A phenylalanine on a surface helix, with proline and leucines close by, marks the site on this target, an NADH:ubiquinone oxidoreductase 30kDa subunit domain-containing protein from Desulfovibrionaceae. Facing it is a minibinder of 63 residues.

Target sequence: MFANEQAVSVDTLIPECQKRFDEGLRLVGVSVVELKKDDAFDLLYHFDKDLELSHLRLTVPRLEPVPSISGVYFPALLYENEIKDQFGVNFQNILIDFGCTLYLEPEVVKSPFCTFTYVKKEKGKEEA

Starting binder: MSKEKLRKLVRKAIRLFRKYRSQGYSLYDIQEKVANELKEEFGIDDEEMFNGIKDFVYALYNR

The two are predicted to dock like this:
């Protein structure tokens, strides 16, 4: 538990993020913890202003739809895509959902919730 | 900005990040280089979007 932490729900997440954006806080990370005993996720949204960290905590059942904050904080699209791809969190309305292709060039995507993607040349590609 | 253009912007940001990271630039320099190049290429005049790109680069750097 962080010193400057506030619990939120799926209904209050976006308003609380918008408030922080309007106050000039920067989103510096999103973390996920799998709560196996409860079949749930803890999502932590980490904010910074003038070297002062603050946090929002959202605890949701595994399948609960979670609204994306990428419409408020653009960098969240990276964190949410990664968390969705790696843990299967049910994010809704991510600004851009890359469907496991976020880091496509020239890497094979490896995650527990994605199939492998063949690495392809960018032009004049060789098909087997 | 359309979703198609935004997708191109994000993929370009990752490509530029990888290039400059491999060249040994600091986080600050990568943020400036990527944000300014994307600003010029995509015609970004929104300060919030410009700063959002820098924060996106920050997120990439810590991965």
């Amino acid at each position: 538990m962080f010193a400057n932490e506030q619990a939120v729900s799926v209904d209050t997440l976006i308003p609380e993020c918008q408030k922080r954006f309007d106050e000039g806080l920067r989103l510096v990370g999103v973390s996920v913890v799998e709560l196996k005993k409860d079949d749930a996720f803890d999502l932590l949204y980490h904010f910074d202003k003038d070297l002062e960290l603050s946090h929002l905590r959202l605890t949701v059942p595994r399948l609960e739809p979670v609204p994306s904050i990428s419409g408020v904080y653009f960098p969240a699209l990276l964190y949410e895509n990664e968390i969705k791809d790696q843990f299967g969190v049910n994010f809704q309305n991510i600004l851009i959902d890359f469907g496991c292709t976020l880091y496509l060039e020239p890497e094979v995507v490896k995650s527990p919730f994605c199939t492998f993607t063949y690495v392809k040349k960018e032009k004049g590609k060789e098909e087997a | 900005m359309s979703k198609e253009k935004l997708r191109k912007l994000v993929r370009k940001a990752i490509r530029l990040f990888r290039k400059y990271r491999s060249q040994g630039y600091s986080l600050y320099d990568i943020q400036e280089k990527v944000a300014n190049e994307l600003k010029e290429e995509f015609g970004i005049d929104d300060e919030e979007m410009f700063n959002g790109i820098k924060d996106f680069v920050y997120a990439l750097y810590n991965r």

Every structure and every effect on binding described here comes from computation, not experiment.

The phenylalanine is target F74. Binder helix 3 lies across it and the neighbouring P75, L77, L78 and Y79, while binder helix 1 follows a target loop from L95 to E105. Each mutant makes one or more swaps in the baseline, the best binder so far, and is compared with it.

## Mutant 1: F56Q

F56Q is predicted to weaken affinity greatly. Binder F56, on helix 3, rests against target F74, L77 and L78, and with glutamine there the binder cannot be placed reliably. A polar amide is probably a poor partner for this hydrocarbon surface. The starting design remains the baseline.

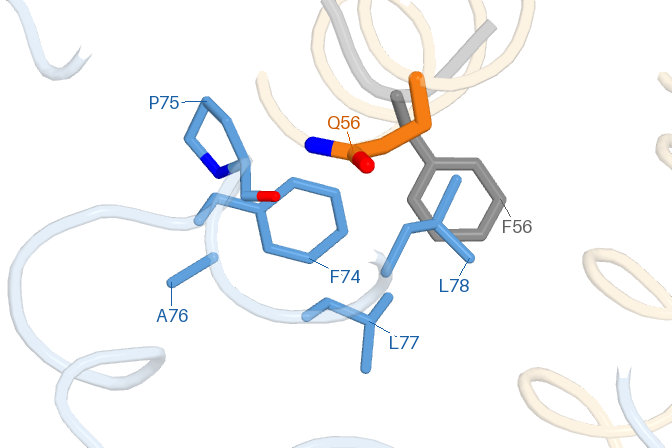
F56Q, with the old side chain in gray, the new one in orange, and target residues including F74, L77 and L78 in blue. Each close-up shows one of several predicted models, with close polar atoms joined by dashes; a bond that most other predictions lack is treated as absent in the text.

## Mutant 2: R11I and D55N

The thing to know about R11I with D55N is that it weakens the modelled interaction. Binder R11 lies against target F98 and hydrogen-bonds to T101, while binder D55 forms a salt bridge with target R26. Isoleucine lacks side-chain donors and asparagine lacks charge, but the mutant's pose is uncertain and neither swap can be singled out.

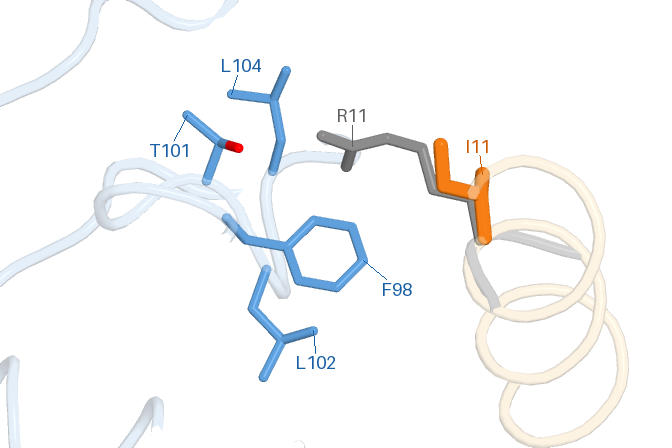
R11I, laid onto the earlier design's pose, near target F98, T101 and L102.

## Mutant 3: K3E and E48W

Should K3E and E48W be made, predicted recognition of the target improves greatly. On helix 3, E48 touches only target F21. Tryptophan extends that contact to G71, V72 and F74 and hydrogen-bonds to the V72 backbone. On helix 1, position 3 trades a hydrogen bond to the target L95 backbone for contact with I96.

The indole, a broad nonpolar face with a donor on its edge, is a plausible source of the gain, although neither swap is tested alone. Both enter the baseline.

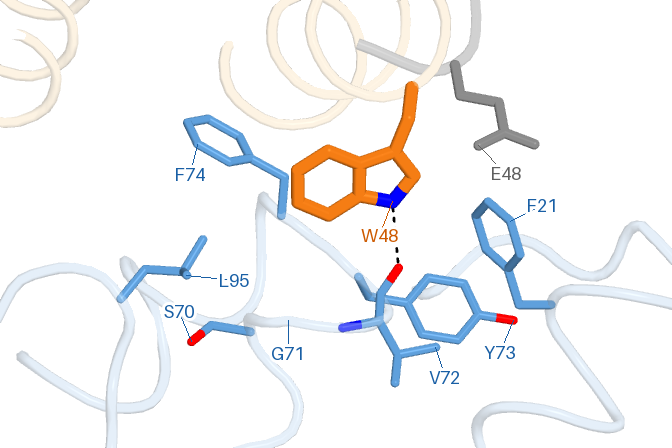
E48W among target F21, G71, V72 and F74.

## Mutant 4: F56H

The prediction is that F56H weakens binding sharply. Histidine still meets target F74 and L78 but loses L77. A flat ring alone seems insufficient here, perhaps because imidazole is smaller and more polar than phenyl. The binder keeps F56.

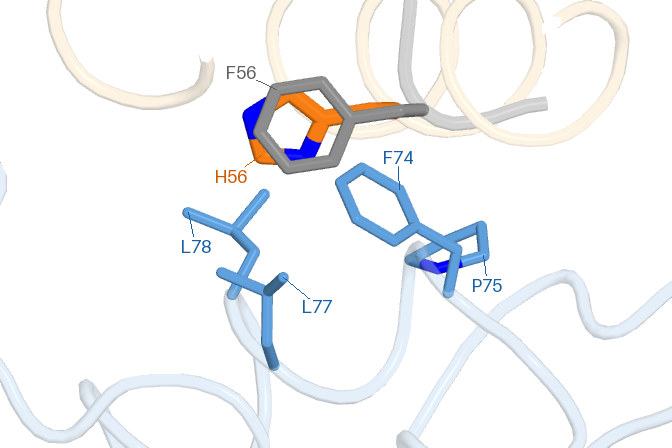
F56H beside target F74, L77 and L78.

## Mutant 5: L60Q and R63A

The binder receives L60Q and R63A near its C-terminus, and the computed outcome is a steep decline in binding. Position 60 exchanges nonpolar contact with target L78 for a hydrogen bond to Y103, while A63 forfeits the salt bridge to target E82. Either loss could outweigh the new bond.

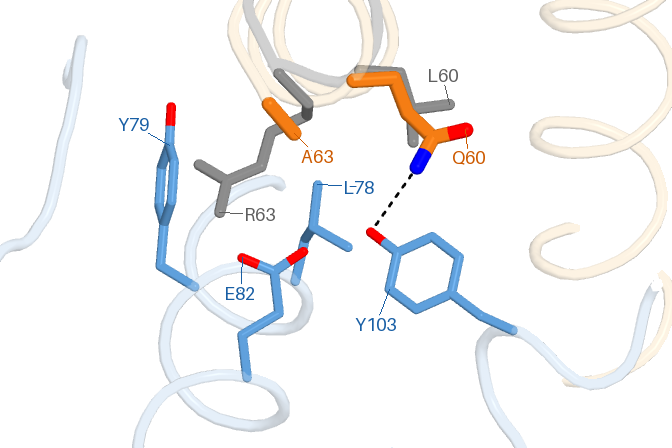
L60Q and R63A with target L78, Y79, E82 and Y103.

## Mutant 6: R18L and G52A

One would expect the mutant with R18L and G52A to bind much more weakly than the baseline. Binder R18 only grazes target Y103, and leucine finds no lasting partner. Binder G52 skims target F74 and P75, and alanine presses against F74. These small changes do not explain so large a drop, though even a methyl group might crowd the approach of helix 3.

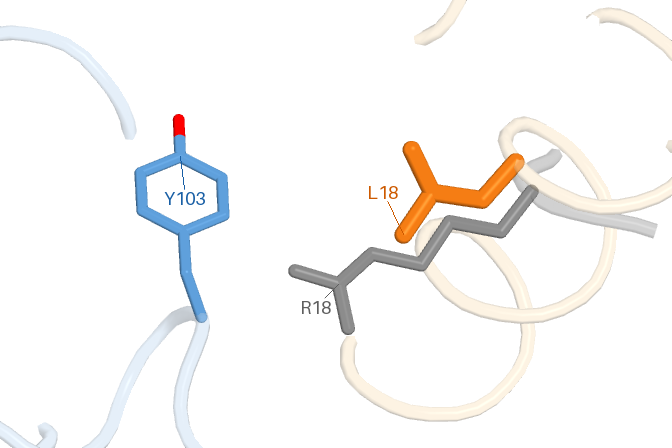
R18L near target Y103.

## Mutant 7: G52R and L60Y

G52R with L60Y greatly lowers predicted affinity, and no dependable pose emerges. Arginine brings bulk and charge where glycine lies close to target F74 and P75, and tyrosine enlarges the side chain facing target L78. Crowding at either place is a possible cause.

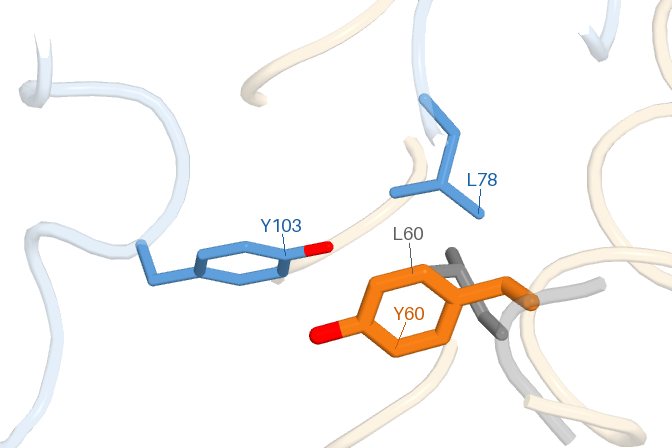
L60Y with target L78 and Y103.

## Mutant 8: R15K and M49W

The point about R15K with M49W is that it weakens the computed interaction. Lysine keeps the charge of binder R15 but not its salt bridge to target E105, perhaps for lack of reach. Tryptophan touches target F74, as methionine already does. Some contacts form elsewhere, but binder R7 parts from target F98 and binder F56 from target L77.

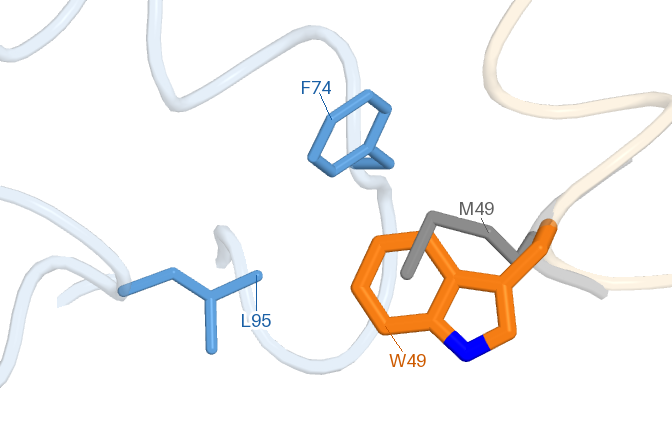
M49W beside target F74 and L95.

## Mutant 9: R7Y and F56L

Should R7Y and F56L be made, recognition is predicted to continue much as before. Tyrosine keeps arginine's contact with target I96 and F98 but drops its hydrogen bond to the D97 backbone. Leucine covers target F74, L77 and L78 and adds P75, suggesting that position 56 needs nonpolar fit more than aromaticity. Neither swap is carried forward.

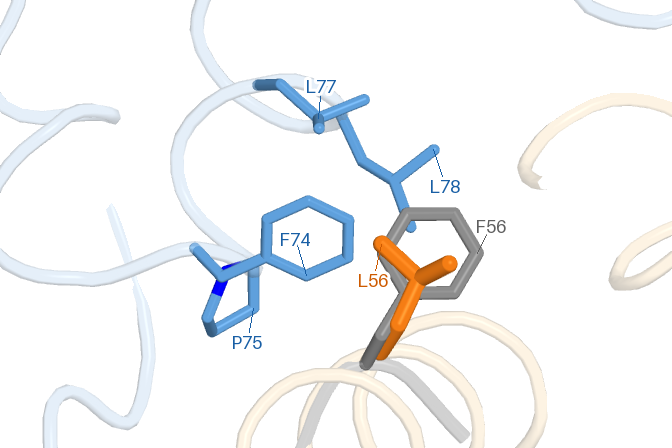
F56L against target F74, P75, L77 and L78.

## Mutant 10: E3Y

The expectation is that E3Y leaves binding about unchanged. Tyrosine rests on target I96, as glutamate does, and adds a hydrogen bond to the D97 backbone. Such a bond may do little more than replace one to water. The baseline keeps E3.

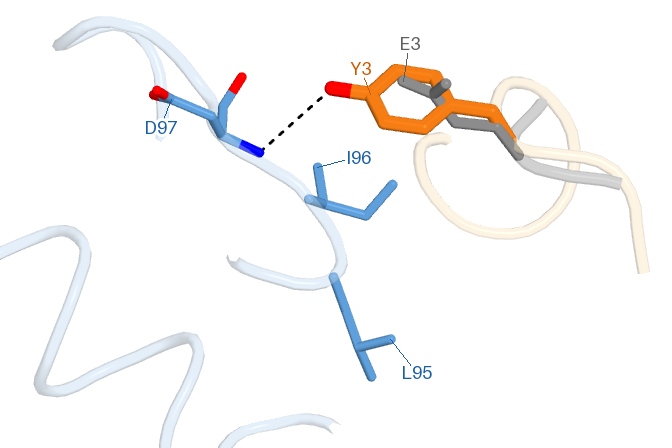
E3Y near target L95, I96 and D97.

## Mutant 11: G52L and A59L

Helix 3 receives G52L and A59L, and the result is a large decline in predicted binding. Binder G52 sits close to target F74 and P75, and binder A59 meets target Y79. The mutant has no trustworthy pose. Leucine suits this surface chemically, so lack of room at one or both positions is the likelier problem.

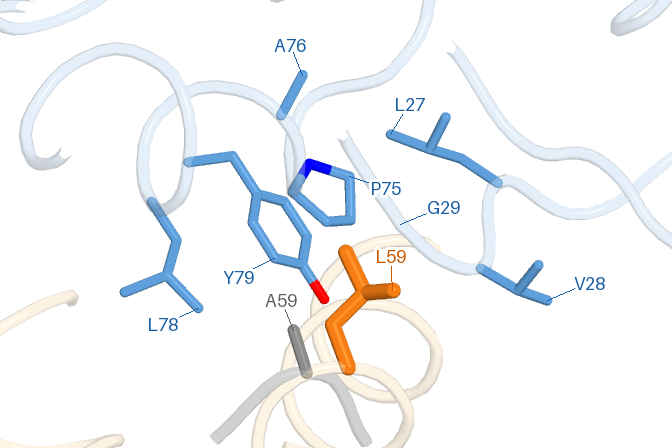
A59L among target V28, P75, L78 and Y79.

## Mutant 12: D55M and F56W

One would expect D55M with F56W to bind far more weakly than the baseline. Methionine adds target V28 to the existing P75 contact. Tryptophan keeps phenylalanine's partners and also meets target P75, hydrogen-bonding to its backbone. However, binder V10 loses target L77, and binder Y58 loses target V28. The added bulk may make local contacts at the expense of the wider fit.

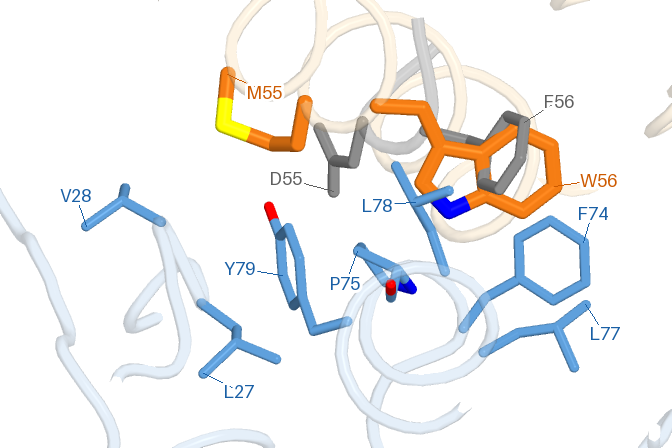
F56W and D55M with target V28, F74, P75, L77 and L78.

## Mutant 13: E3W

E3W markedly weakens modelled affinity. Like glutamate and tyrosine, tryptophan touches target I96, and binder D55 even regains its salt bridge to target R26. The contacts do not explain why tyrosine is tolerated here and tryptophan is not.

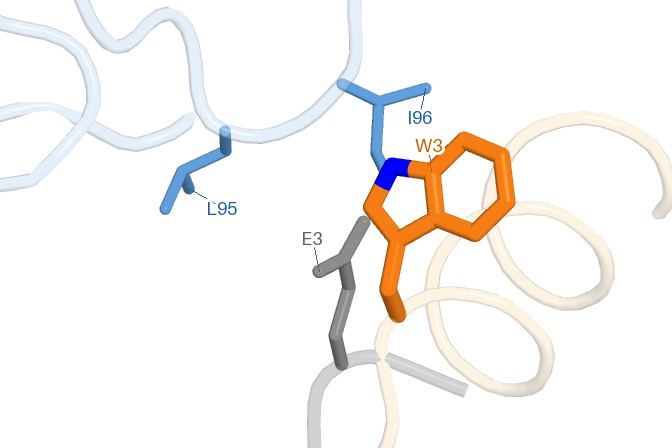
E3W beside target L95 and I96.

## Mutant 14: R7H and R63L

What matters about R7H with R63L is that it greatly weakens the predicted interaction. Histidine stays against target I96 and F98 without the bond to the D97 backbone, while leucine touches target L78 and E82 but cannot form the salt bridge. Since mutant 9 loses the same D97 bond without net cost, suspicion falls on position 63, though this pair cannot prove it.

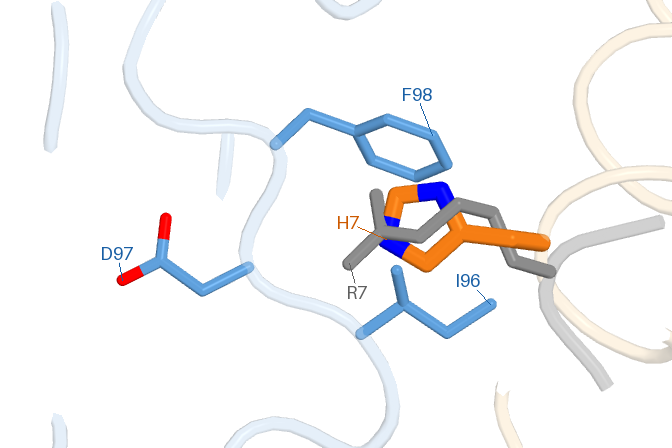
R7H with target I96, D97 and F98.

## Mutant 15: Y58W

Should Y58W be made, computed recognition improves. On helix 3, tyrosine reaches only target V28, whereas tryptophan spans V28 and R26 on the same strand. The larger ring probably covers more of the valine and of arginine's long side chain. Made alone, this swap earns the credit and joins the baseline.

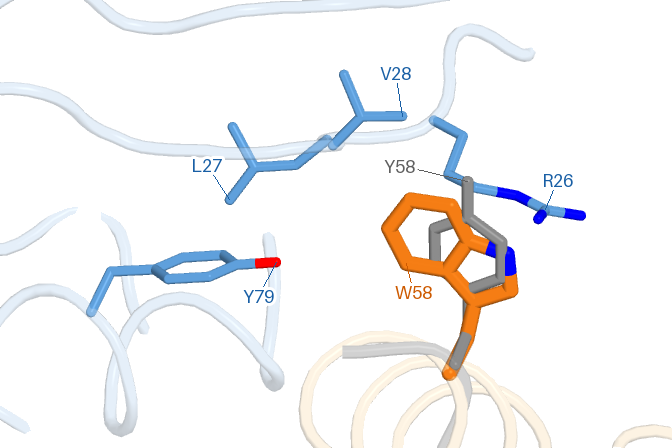
Y58W near target R26, L27, V28 and Y79.

## Mutant 16: V10L and R63H

The forecast is that V10L with R63H weakens binding severely. Leucine adds target F74 and I96 to valine's L77 and F98, but may overfill the space. Histidine replaces the salt bridge to target E82 with a hydrogen bond, likely a poorer match for a carboxylate. Either swap could be responsible.

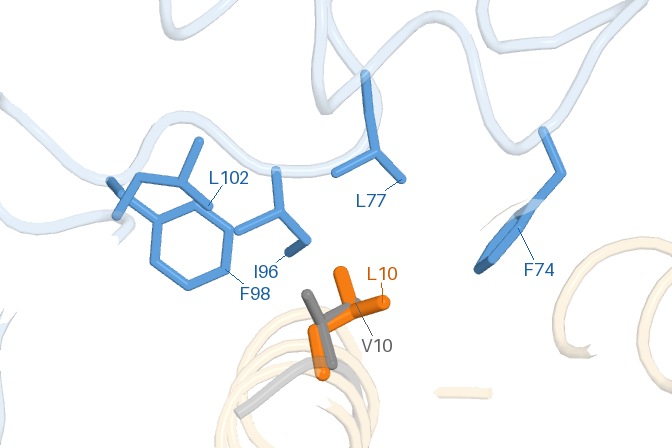
V10L among target F74, L77, I96 and F98.

## Mutant 17: M49L and D55G

The binder receives M49L and D55G, and the outcome is an improvement in predicted binding. Leucine retains methionine's contact with target F74, while glycine only brushes P75, against which aspartate rests. No new contact explains the gain. Leucine may lose less freedom on binding, or removing a charge beside nonpolar P75 may lower the cost of shedding water. Both swaps enter the baseline.

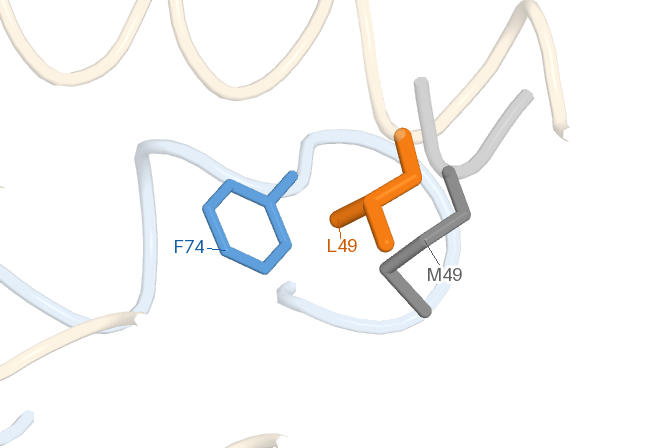
M49L beside target F74.

## Mutant 18: L6R and R18H

One would expect L6R with R18H to bind more weakly than the baseline. On helix 1, arginine at position 6 keeps target I96 but loses F74, and histidine at 18 loses a hydrogen bond to the target Y103 backbone. Both the charge beside a nonpolar patch and the shorter donor may contribute. Neither swap is kept.

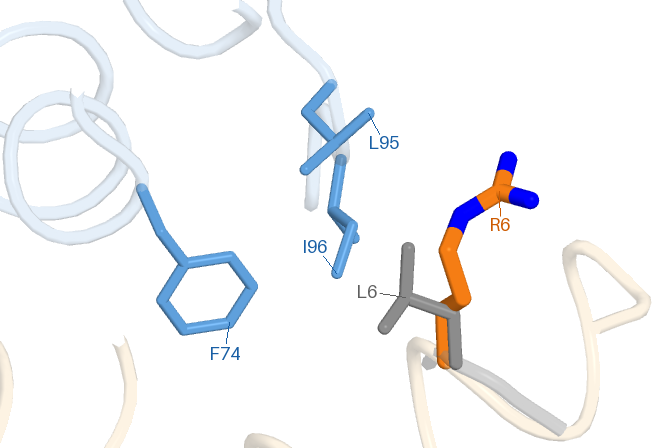
L6R with target F74, L95 and I96.

## The resulting design

The best design overall is mutant 17, which carries K3E, E48W, M49L, D55G and Y58W and is predicted to bind far better than the start.

Final binder: MSEEKLRKLVRKAIRLFRKYRSQGYSLYDIQEKVANELKEEFGIDDEWLFNGIKGFVWALYNR

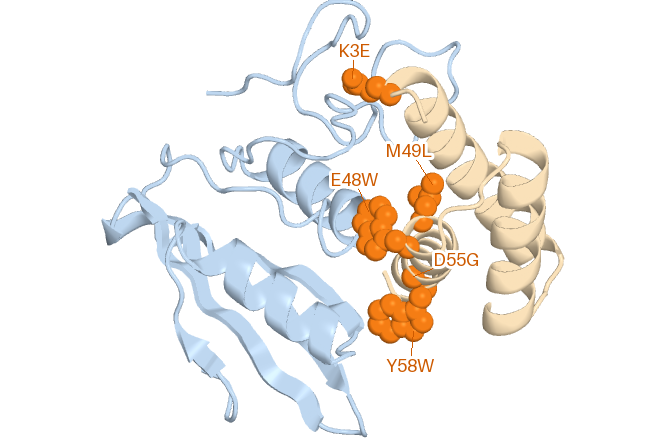
The final complex, with the target in pale blue, the binder in pale orange and side chains that differ from the start as orange spheres.

The predictions favor a closely fitted nonpolar face around target F74, L77 and L78. Binder position 56 lies at its centre and suits phenylalanine, with leucine tolerated alongside R7Y. Binder L6, V10, L49 and L60 surround it. Tryptophan is favored at the margins: at 58, against target R26 and V28, and, in company with K3E, at 48, against target F21 and V72. Glycine at 55 is favored together with leucine at 49.

Around this core, the favored designs keep binder R63 paired with target E82, and binder R11 and R18 within bonding distance of the target loop's backbone. They also keep positions 52 and 59 small. These preferences rest on paired swaps and are less certain.

The predictions argue against polar side chains at 56, tryptophan at 3 and, more tentatively, added bulk at 10, 52, 56 or 59. On this target, a side chain that gains contacts of its own can still belong to a design with weaker predicted binding, so the fit of the whole face is the better guide.